# Mutating a small helical binder against a TipAS-type domain, one candidate at a time

The difficulty with this site is that it asks for several kinds of chemistry at once. Aromatic side chains offer greasy surface, but acids, lysines and polar groups sit right beside them, and a flexible loop with an arginine and a histidine lies at one edge. A binder has to cover the greasy parts without leaving the charges unanswered.

The target is the TipAS antibiotic-recognition domain-containing protein from the Pseudomonas syringae group. All structures and affinity changes below are a computational model's predictions; none were observed in an experiment.

Target sequence: MLETMSEKEAKDIRGRYLENYIKDFDQTICRMYDNFHDFKQQLFYLNTELSKKHFGFTLGFNQDIQVTDPDEVLTPAEFTYLTEKLNERQQLKEDLRAHAKIVMTLLDHYTEKFGDQHTLNLENYSKVIDYGQIFSRNHIGNFMDTIIYQIERYAPKREEEPKPLVDVHV

Starting binder, the first parent: DFDFDDFENSDFSDLAAFVKEAYERNRDLFERLDISYEDFFDFMLPDYSDDDYFSSRELFFFAHRLRRFIENMRRRLQ

Predicted complex (target, then binder):
Amino acid sequence: MLETMSEKEAKDIRGRYLENYIKDFDQTICRMYDNFHDFKQQLFYLNTELSKKHFGFTLGFNQDIQVTDPDEVLTPAEFTYLTEKLNERQQLKEDLRAHAKIVMTLLDHYTEKFGDQHTLNLENYSKVIDYGQIFSRNHIGNFMDTIIYQIERYAPKREEEPKPLVDVHV
Amino acid sequence: DFDFDDFENSDFSDLAAFVKEAYERNRDLFERLDISYEDFFDFMLPDYSDDDYFSSRELFFFAHRLRRFIENMRRRLQ
Repeated sequence: MLETMSEKEAKDIRGRYLENYIKDFDQTICRMYDNFHDFKQQLFYLNTELSKKHFGFTLGFNQDIQVTDPDEVLTPAEFTYLTEKLNERQQLKEDLRAHAKIVMTLLDHYTEKFGDQHTLNLENYSKVIDYGQIFSRNHIGNFMDTIIYQIERYAPKREEEPKPLVDVHV
Repeated sequence: DFDFDDFENSDFSDLAAFVKEAYERNRDLFERLDISYEDFFDFMLPDYSDDDYFSSRELFFFAHRLRRFIENMRRRLQ
């Protein structure tokens, strides 16, 4: 037996649903920030010059960590090394997978902030989201806005079909 | 011991001075790990310019990152 909620009750449930996702977004990305910077600090002891280079990471299609090198400053050996070492960090990998799911969920449901013009999925995530830029000094403290910018700039636009709204009947 | 909570509550117009103070207050740790001030500065404040402007949130994350750096140095020497 399904009961229809009033419009007011549905908006309140949606609001709490979104608040929980935003909270999870913040908690998860802060753990990723800490893990990545702990990684860079360990790297600082092992290879100081590499630790000072700008590089980042994202979620690859295989759901492993994919290194980003937007300034093309890494040698092939450095790229391979960073890829292997970042993927040894199981908690970072788990948080990255969880965070990517949260981001894609917010894109689908938080249209007031994210709009409804772009698609983000596991197939294109690595081409759109770069955590190196998100965690950079110029963007620190503005994580969600930077992700929105990356989506607007790099994610493919939806075809003209209506975007499905969140089903908030929880 | 460097008090990172006071850092967050202060009017910090000179982040380079805070990096220098953090180094000086923890000089024994840095010297035992053979970390120069120049390498520490470059690592903590890449591409720093004297006319850079920092928001309160940027300062919070900087202080948080600095605290973790010092904690991890202590752990490494244990």

On the target, helices supply Y33, D34, D38, Q41, F44, Y45 and K52, while R137 and H139 lie in a loop. The binder is a 78-residue minibinder that meets them mainly with its helices 3 and 4 and the loops around them.

## 1. F12Y

F12 sits in the binder's helix 2 and had no lasting contact with the target. The mutation adds a hydroxyl to the aromatic ring. Predicted binding was improved, so Y12 joined the parent. The new tyrosine did not touch the target either, so the contacts leave the gain unexplained. An indirect effect through the binder's own fold is possible, but nothing here shows it.

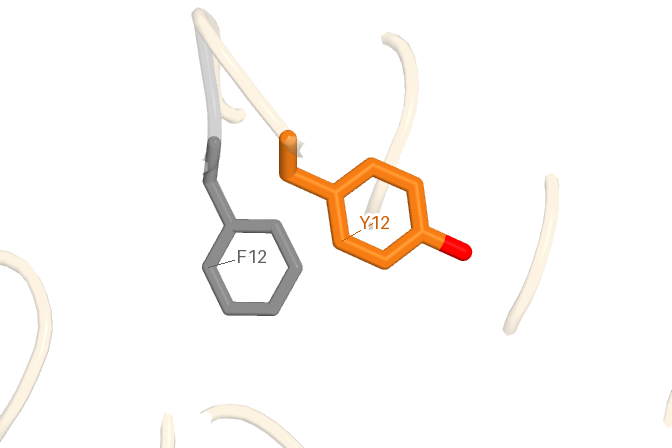
F12Y in close-up, with the old side chain in gray and the new one in orange; target residues would be blue, but none is close enough to be drawn. Throughout, dashed lines are the polar contacts of just the one model drawn; the description keeps to bonds found in a majority of the models.

## 2. S55T

S55 lies in the loop leading to helix 4, again without a steady target contact. Threonine keeps the hydroxyl and adds a methyl group. This mutation was expected to reduce affinity, and the parent kept S55. T55 made no steady contact with the target, so the interface offers no explanation.

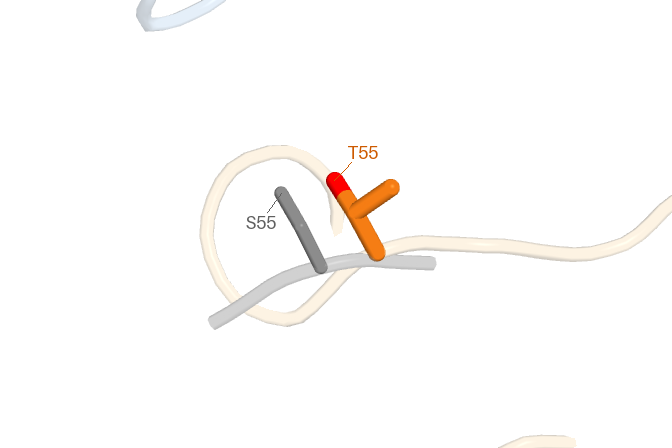
S55T in close-up, with no target residue near enough to be drawn.

## 3. F43V + F61Y + H64M + R68Y

This candidate changed four contact residues together. In helix 3, F43 packed against target K40, F44 and S51. In helix 4, F61 lay against Y33, I140, G141 and F143; H64 touched D34 and hydrogen-bonded to it; and R68 formed salt bridges with D34 and D38.

Predicted binding was sharply reduced, and the parent stayed as it was. The model could not place the complex reliably, so there are no new contacts to read. Losing R68's positive charge beside two acids may have hurt, but the other three mutations could share the blame.

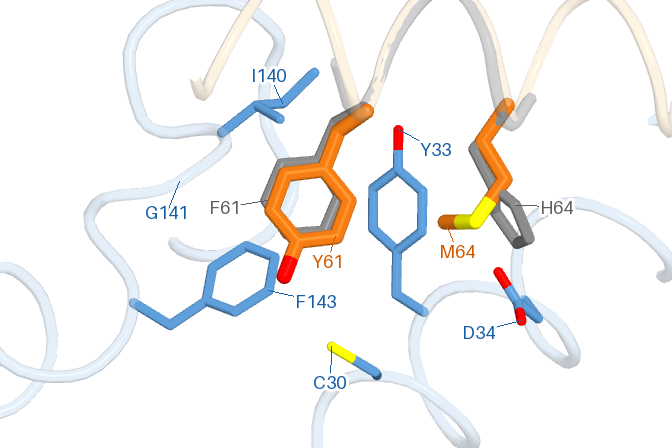
F61Y and H64M in close-up, with target residues C30, Y33, D34, I140, G141 and F143.

## 4. I35A

I35, in the loop before helix 3, packed against target F44 and Y45. Alanine removes most of that greasy side chain. Even so, the mutation was expected to enhance affinity, and A35 was carried forward.

A35 still touched F44 but no longer Y45, which was now met by the binder's L33. The smaller side chain may have made room for that exchange.

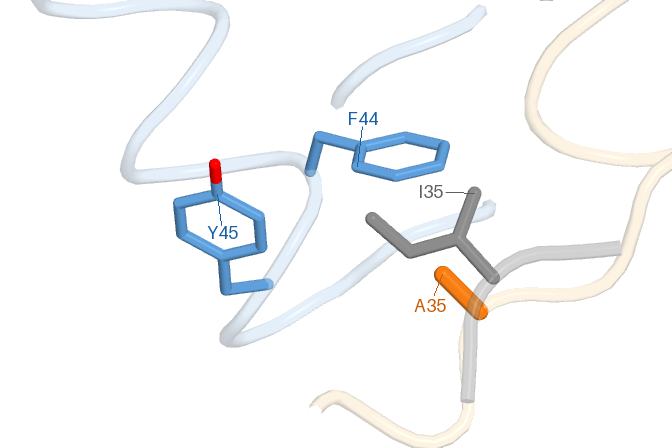
I35A in close-up, with target residues F44 and Y45.

## 5. A35M + F43L + H64F + R76I

Here the new A35, resting on target F44, became a long methionine. F43 again packed against K40, F44 and S51, and H64 again hydrogen-bonded to D34. R76, near the end of helix 4, lay against Y45 and hydrogen-bonded to Q42.

The combination was expected to reduce affinity greatly, so the parent was retained. No dependable pose came out of the model. H64F gives up a polar partner for D34, a plausible cost, but the four effects cannot be separated.

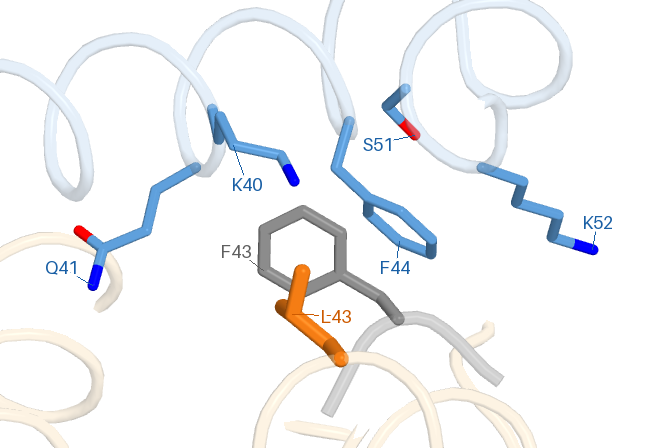
F43L in close-up, with target residues K40, Q41, F44, S51 and K52.

## 6. D39W + D42E + D52Q + N72L

Three of these binder residues were acids facing bases. D39 formed a salt bridge with target K52 while touching F44 and T48, although it also sat near the like-charged E49. D42 paired with K52 as well, and D52 with R137. N72 hydrogen-bonded to D38 and Q41.

Predicted binding fell steeply, and none of the four was kept. The model gave no trustworthy arrangement of this complex. Two of the mutations remove negative charges that had faced K52 and R137, which may have contributed; the result does not say how much.

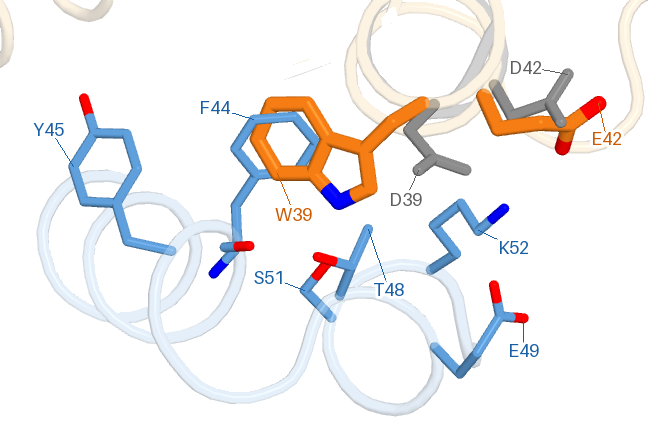
D39W and D42E laid onto the earlier design's pose, with target residues F44, Y45, T48, E49, S51 and K52.

## 7. E58D

E58, in helix 4, packed against target I140. Aspartate keeps the charge on a shorter side chain. Predicted binding was essentially unchanged, and the parent kept E58.

D58 hydrogen-bonded to H139 and to the backbone of I140. Elsewhere, F43 gained contact with Q41 while F61 lost G141. The new polar contacts may simply have been offset by losses.

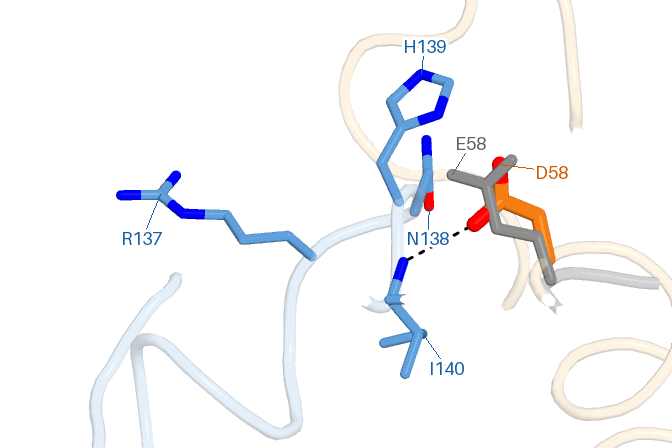
E58D in close-up, with target residues R137, N138, H139 and I140.

## 8. R68Y

This candidate tested R68 alone. The arginine packed against target D34 and D38 and formed salt bridges with both. With tyrosine in its place, predicted binding was reduced by a large margin, and R68 remained in the parent.

Y68 kept a hydrogen bond to D38 but lost D34 and both salt bridges. N72 gained a hydrogen bond to Q42, evidently too little to compensate. The likely reason is charge: a neutral tyrosine cannot balance two acids.

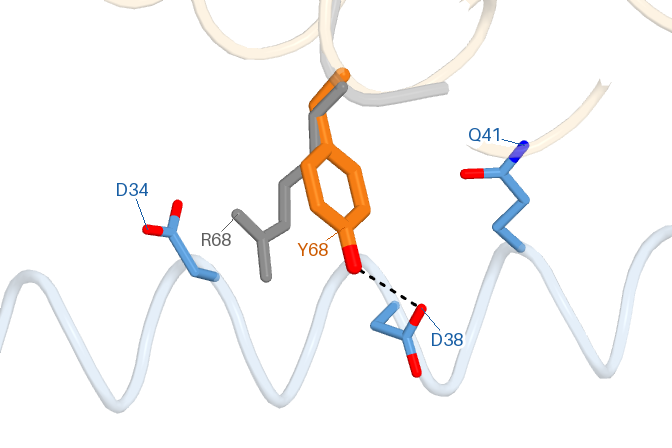
R68Y in close-up, with target residues D34, D38 and Q41.

## 9. L33W

L33, at the end of helix 2, packed against target Y45. Tryptophan offers a much larger aromatic surface to the same neighbor. The swap was nevertheless expected to reduce affinity, and the parent held on to L33.

W33 still lay against Y45, while R76 lost its hydrogen bond to Q42. The extra bulk may fit poorly here, though the contacts alone do not prove it.

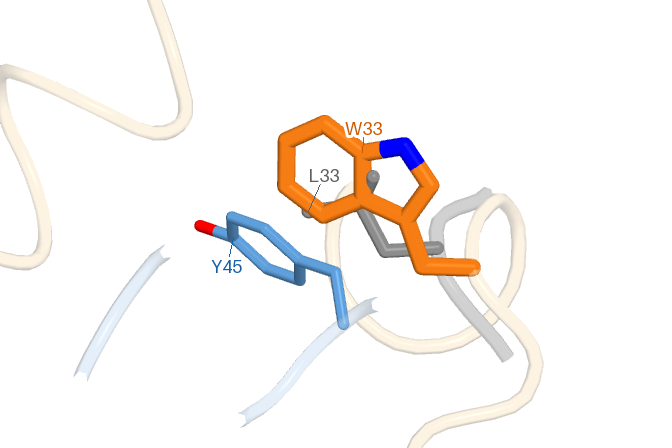
L33W in close-up, with target residue Y45.

## 10. Y48D

Y48, in the loop after helix 3, made only marginal contact with target R137. An aspartate there could in principle attract the arginine. Instead, predicted binding was reduced, and Y48 stayed.

D48 made no steady contact with the target. F43 gained Q41, and R76 lost its hydrogen bond to Q42. Perhaps the short acid could not replace the tyrosine's larger surface.

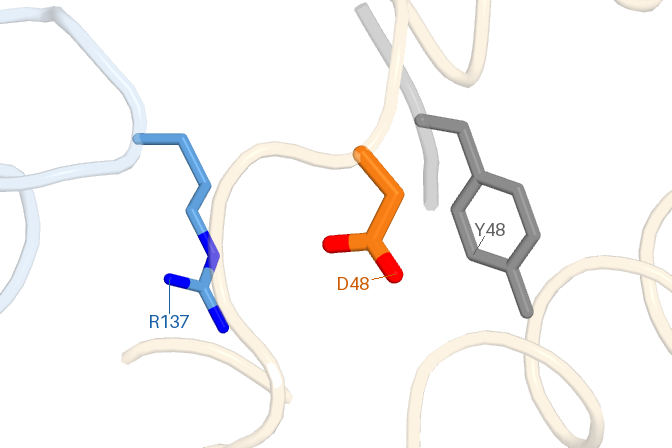
Y48D in close-up, with target residue R137.

## 11. F18L + P46L + R57N + E58D

F18, in helix 2, had no steady target contact, and P46, in the loop after helix 3, only grazed R137. R57 packed against G141 and hydrogen-bonded to its backbone and to N142. E58 packed against I140.

Together the four were expected to enhance affinity, and all became part of the parent. L46 now packed against K52, K53 and H54. D47 hydrogen-bonded to H54 and touched S136, and Y48 packed against R137. In exchange, N57 and D58 made only slight contacts, and F61 lost I140 and G141.

The added greasy contact from L46 is a reasonable explanation, but no candidate isolated it. E58D alone had made no real difference in the earlier parent.

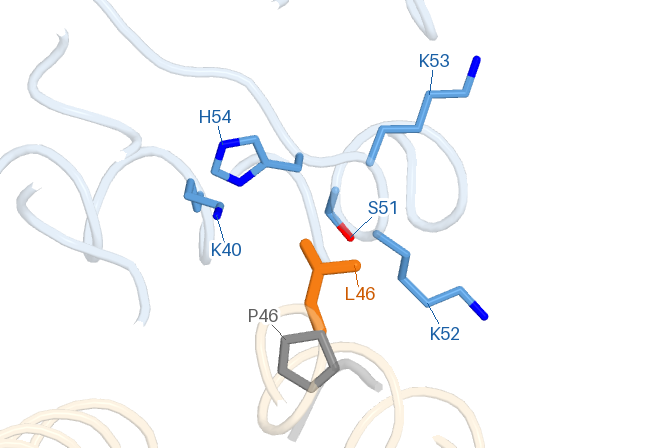
P46L in close-up, with target residues K40, S51, K52, K53 and H54.

## 12. D42E

D42, in helix 3, packed against target K52 and formed a salt bridge with it. Glutamate carries the same charge on a longer side chain. Predicted binding was unchanged to any meaningful degree, and D42 was kept. E42 made the same contact and the same salt bridge, which suggests that the charge matters more than the length.

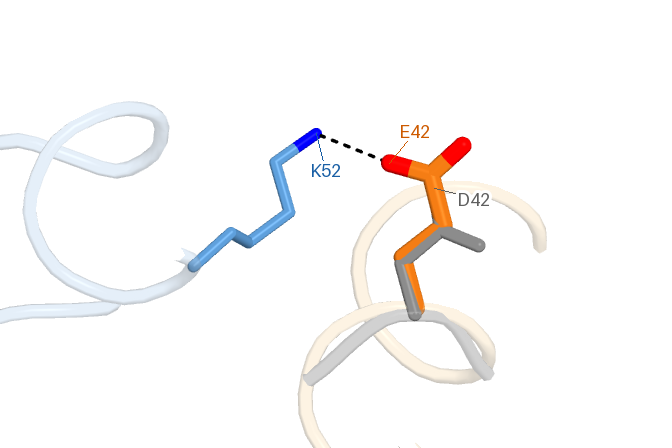
D42E in close-up, with target residue K52.

## 13. F54I + D58E + N72R + M73L

F54, in the loop before helix 4, packed against target R137, which D58 only brushed. N72 hydrogen-bonded to D38 and Q41, and M73 sat at the fringe of Q41 and Y45.

The set was expected to reduce affinity severely, and the parent was left alone. Yet several contacts looked good: E58 formed a salt bridge with R137, R72 formed one with D38, and L73 packed against Y45. Against that, I54 barely reached R137, D39 lost F44, and F61 lost Y33. Those losses may have outweighed the new charge pairs, but the mutation responsible is unknown.

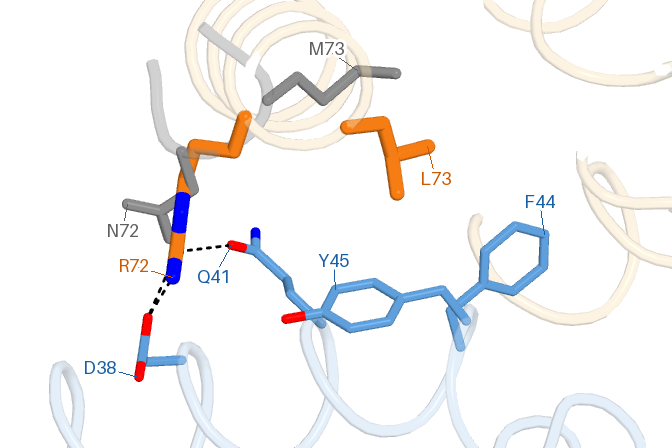
N72R and M73L in close-up, with target residues D38, Q41, F44 and Y45.

## 14. R76L

R76 packed against target Y45 and hydrogen-bonded to Q42. Leucine can keep the first interaction but not the second. Predicted binding was about level with the parent, which kept R76. L76 still packed against Y45, so the hydrogen bond to Q42 probably contributes little overall.

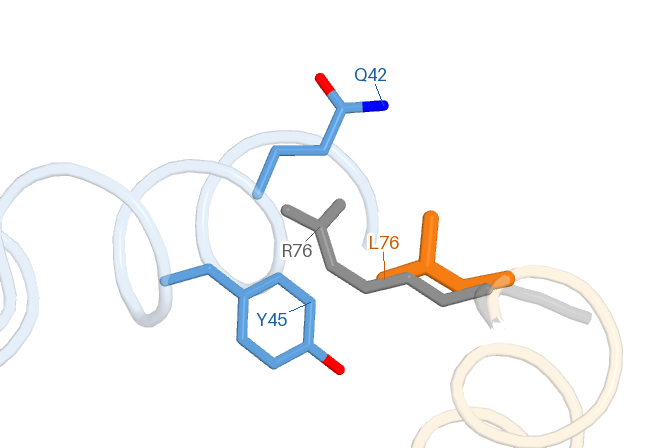
R76L in close-up, with target residues Q42 and Y45.

## 15. D39W + Y48Q + F69Y + N72T

D39 again paired with target K52 and touched F44 and T48, and Y48 now packed against R137. F69 packed against Q41 and F44, with its backbone hydrogen-bonded to Q41. N72 hydrogen-bonded to D38 and Q41.

Predicted binding dropped far below the parent's, and the mutations were discarded. The model found no pose worth reading. Replacing D39 removes a negative charge facing K52, a possible cause, but the other three changes confound it.

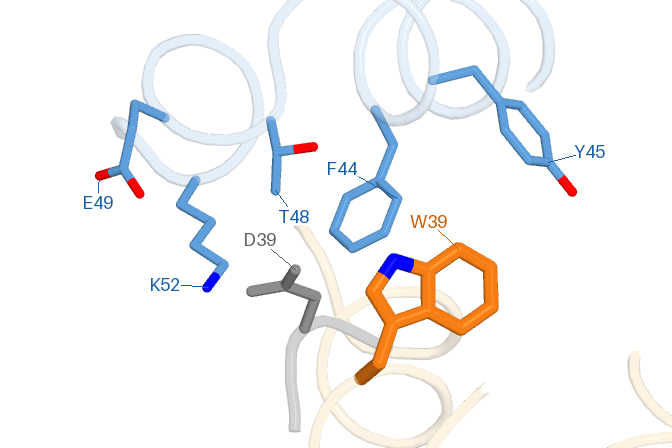
D39W in close-up, with target residues F44, Y45, T48, E49 and K52.

## The final design

The best design overall was candidate 11, which carries F12Y, I35A, F18L, P46L, R57N and E58D. Its predicted binding was far better than the starting binder's.

Final binder: DFDFDDFENSDYSDLAALVKEAYERNRDLFERLDASYEDFFDFMLLDYSDDDYFSSNDLFFFAHRLRRFIENMRRRLQ

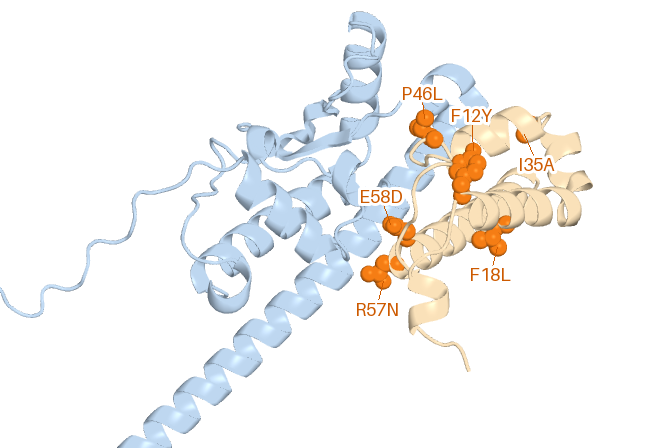
The whole final complex, with the target in pale blue, the binder in pale orange, and side chains that differ from the start as orange spheres.

## What this target wants from a binder

The clearest preference in the predictions is for a positive charge at binder position 68, facing target D34 and D38; tyrosine there was costly even on its own. Facing K52, they favor an acid at 42, where aspartate and glutamate served equally well. D39 and D52 also pair with target bases, but they were replaced only in groups, so their individual worth is uncertain.

Around F44 and Y45, the predictions favor modest greasy side chains over bulk: alanine over isoleucine at 35, and leucine over tryptophan at 33. Position 76 accepts arginine or leucine, both of which cover Y45. Near R137, tyrosine is preferred to aspartate at 48. Leucine at 46 looks useful beside K52, K53 and H54, though it was tested only in company.

F43, F61, H64, F69 and N72 form much of the remaining interface, with aromatic rings at 43, 61 and 69 and polar side chains at 64 and 72. Every candidate that altered them did badly, but always with several mutations at once, so keeping them is caution rather than proof. What to avoid is removing the charge at 68, adding bulk at 33, or assuming that a new salt bridge guarantees a gain. Positions 12 and 55 add a last warning: residues that do not touch the target can still shift the prediction, for reasons the contacts do not reveal.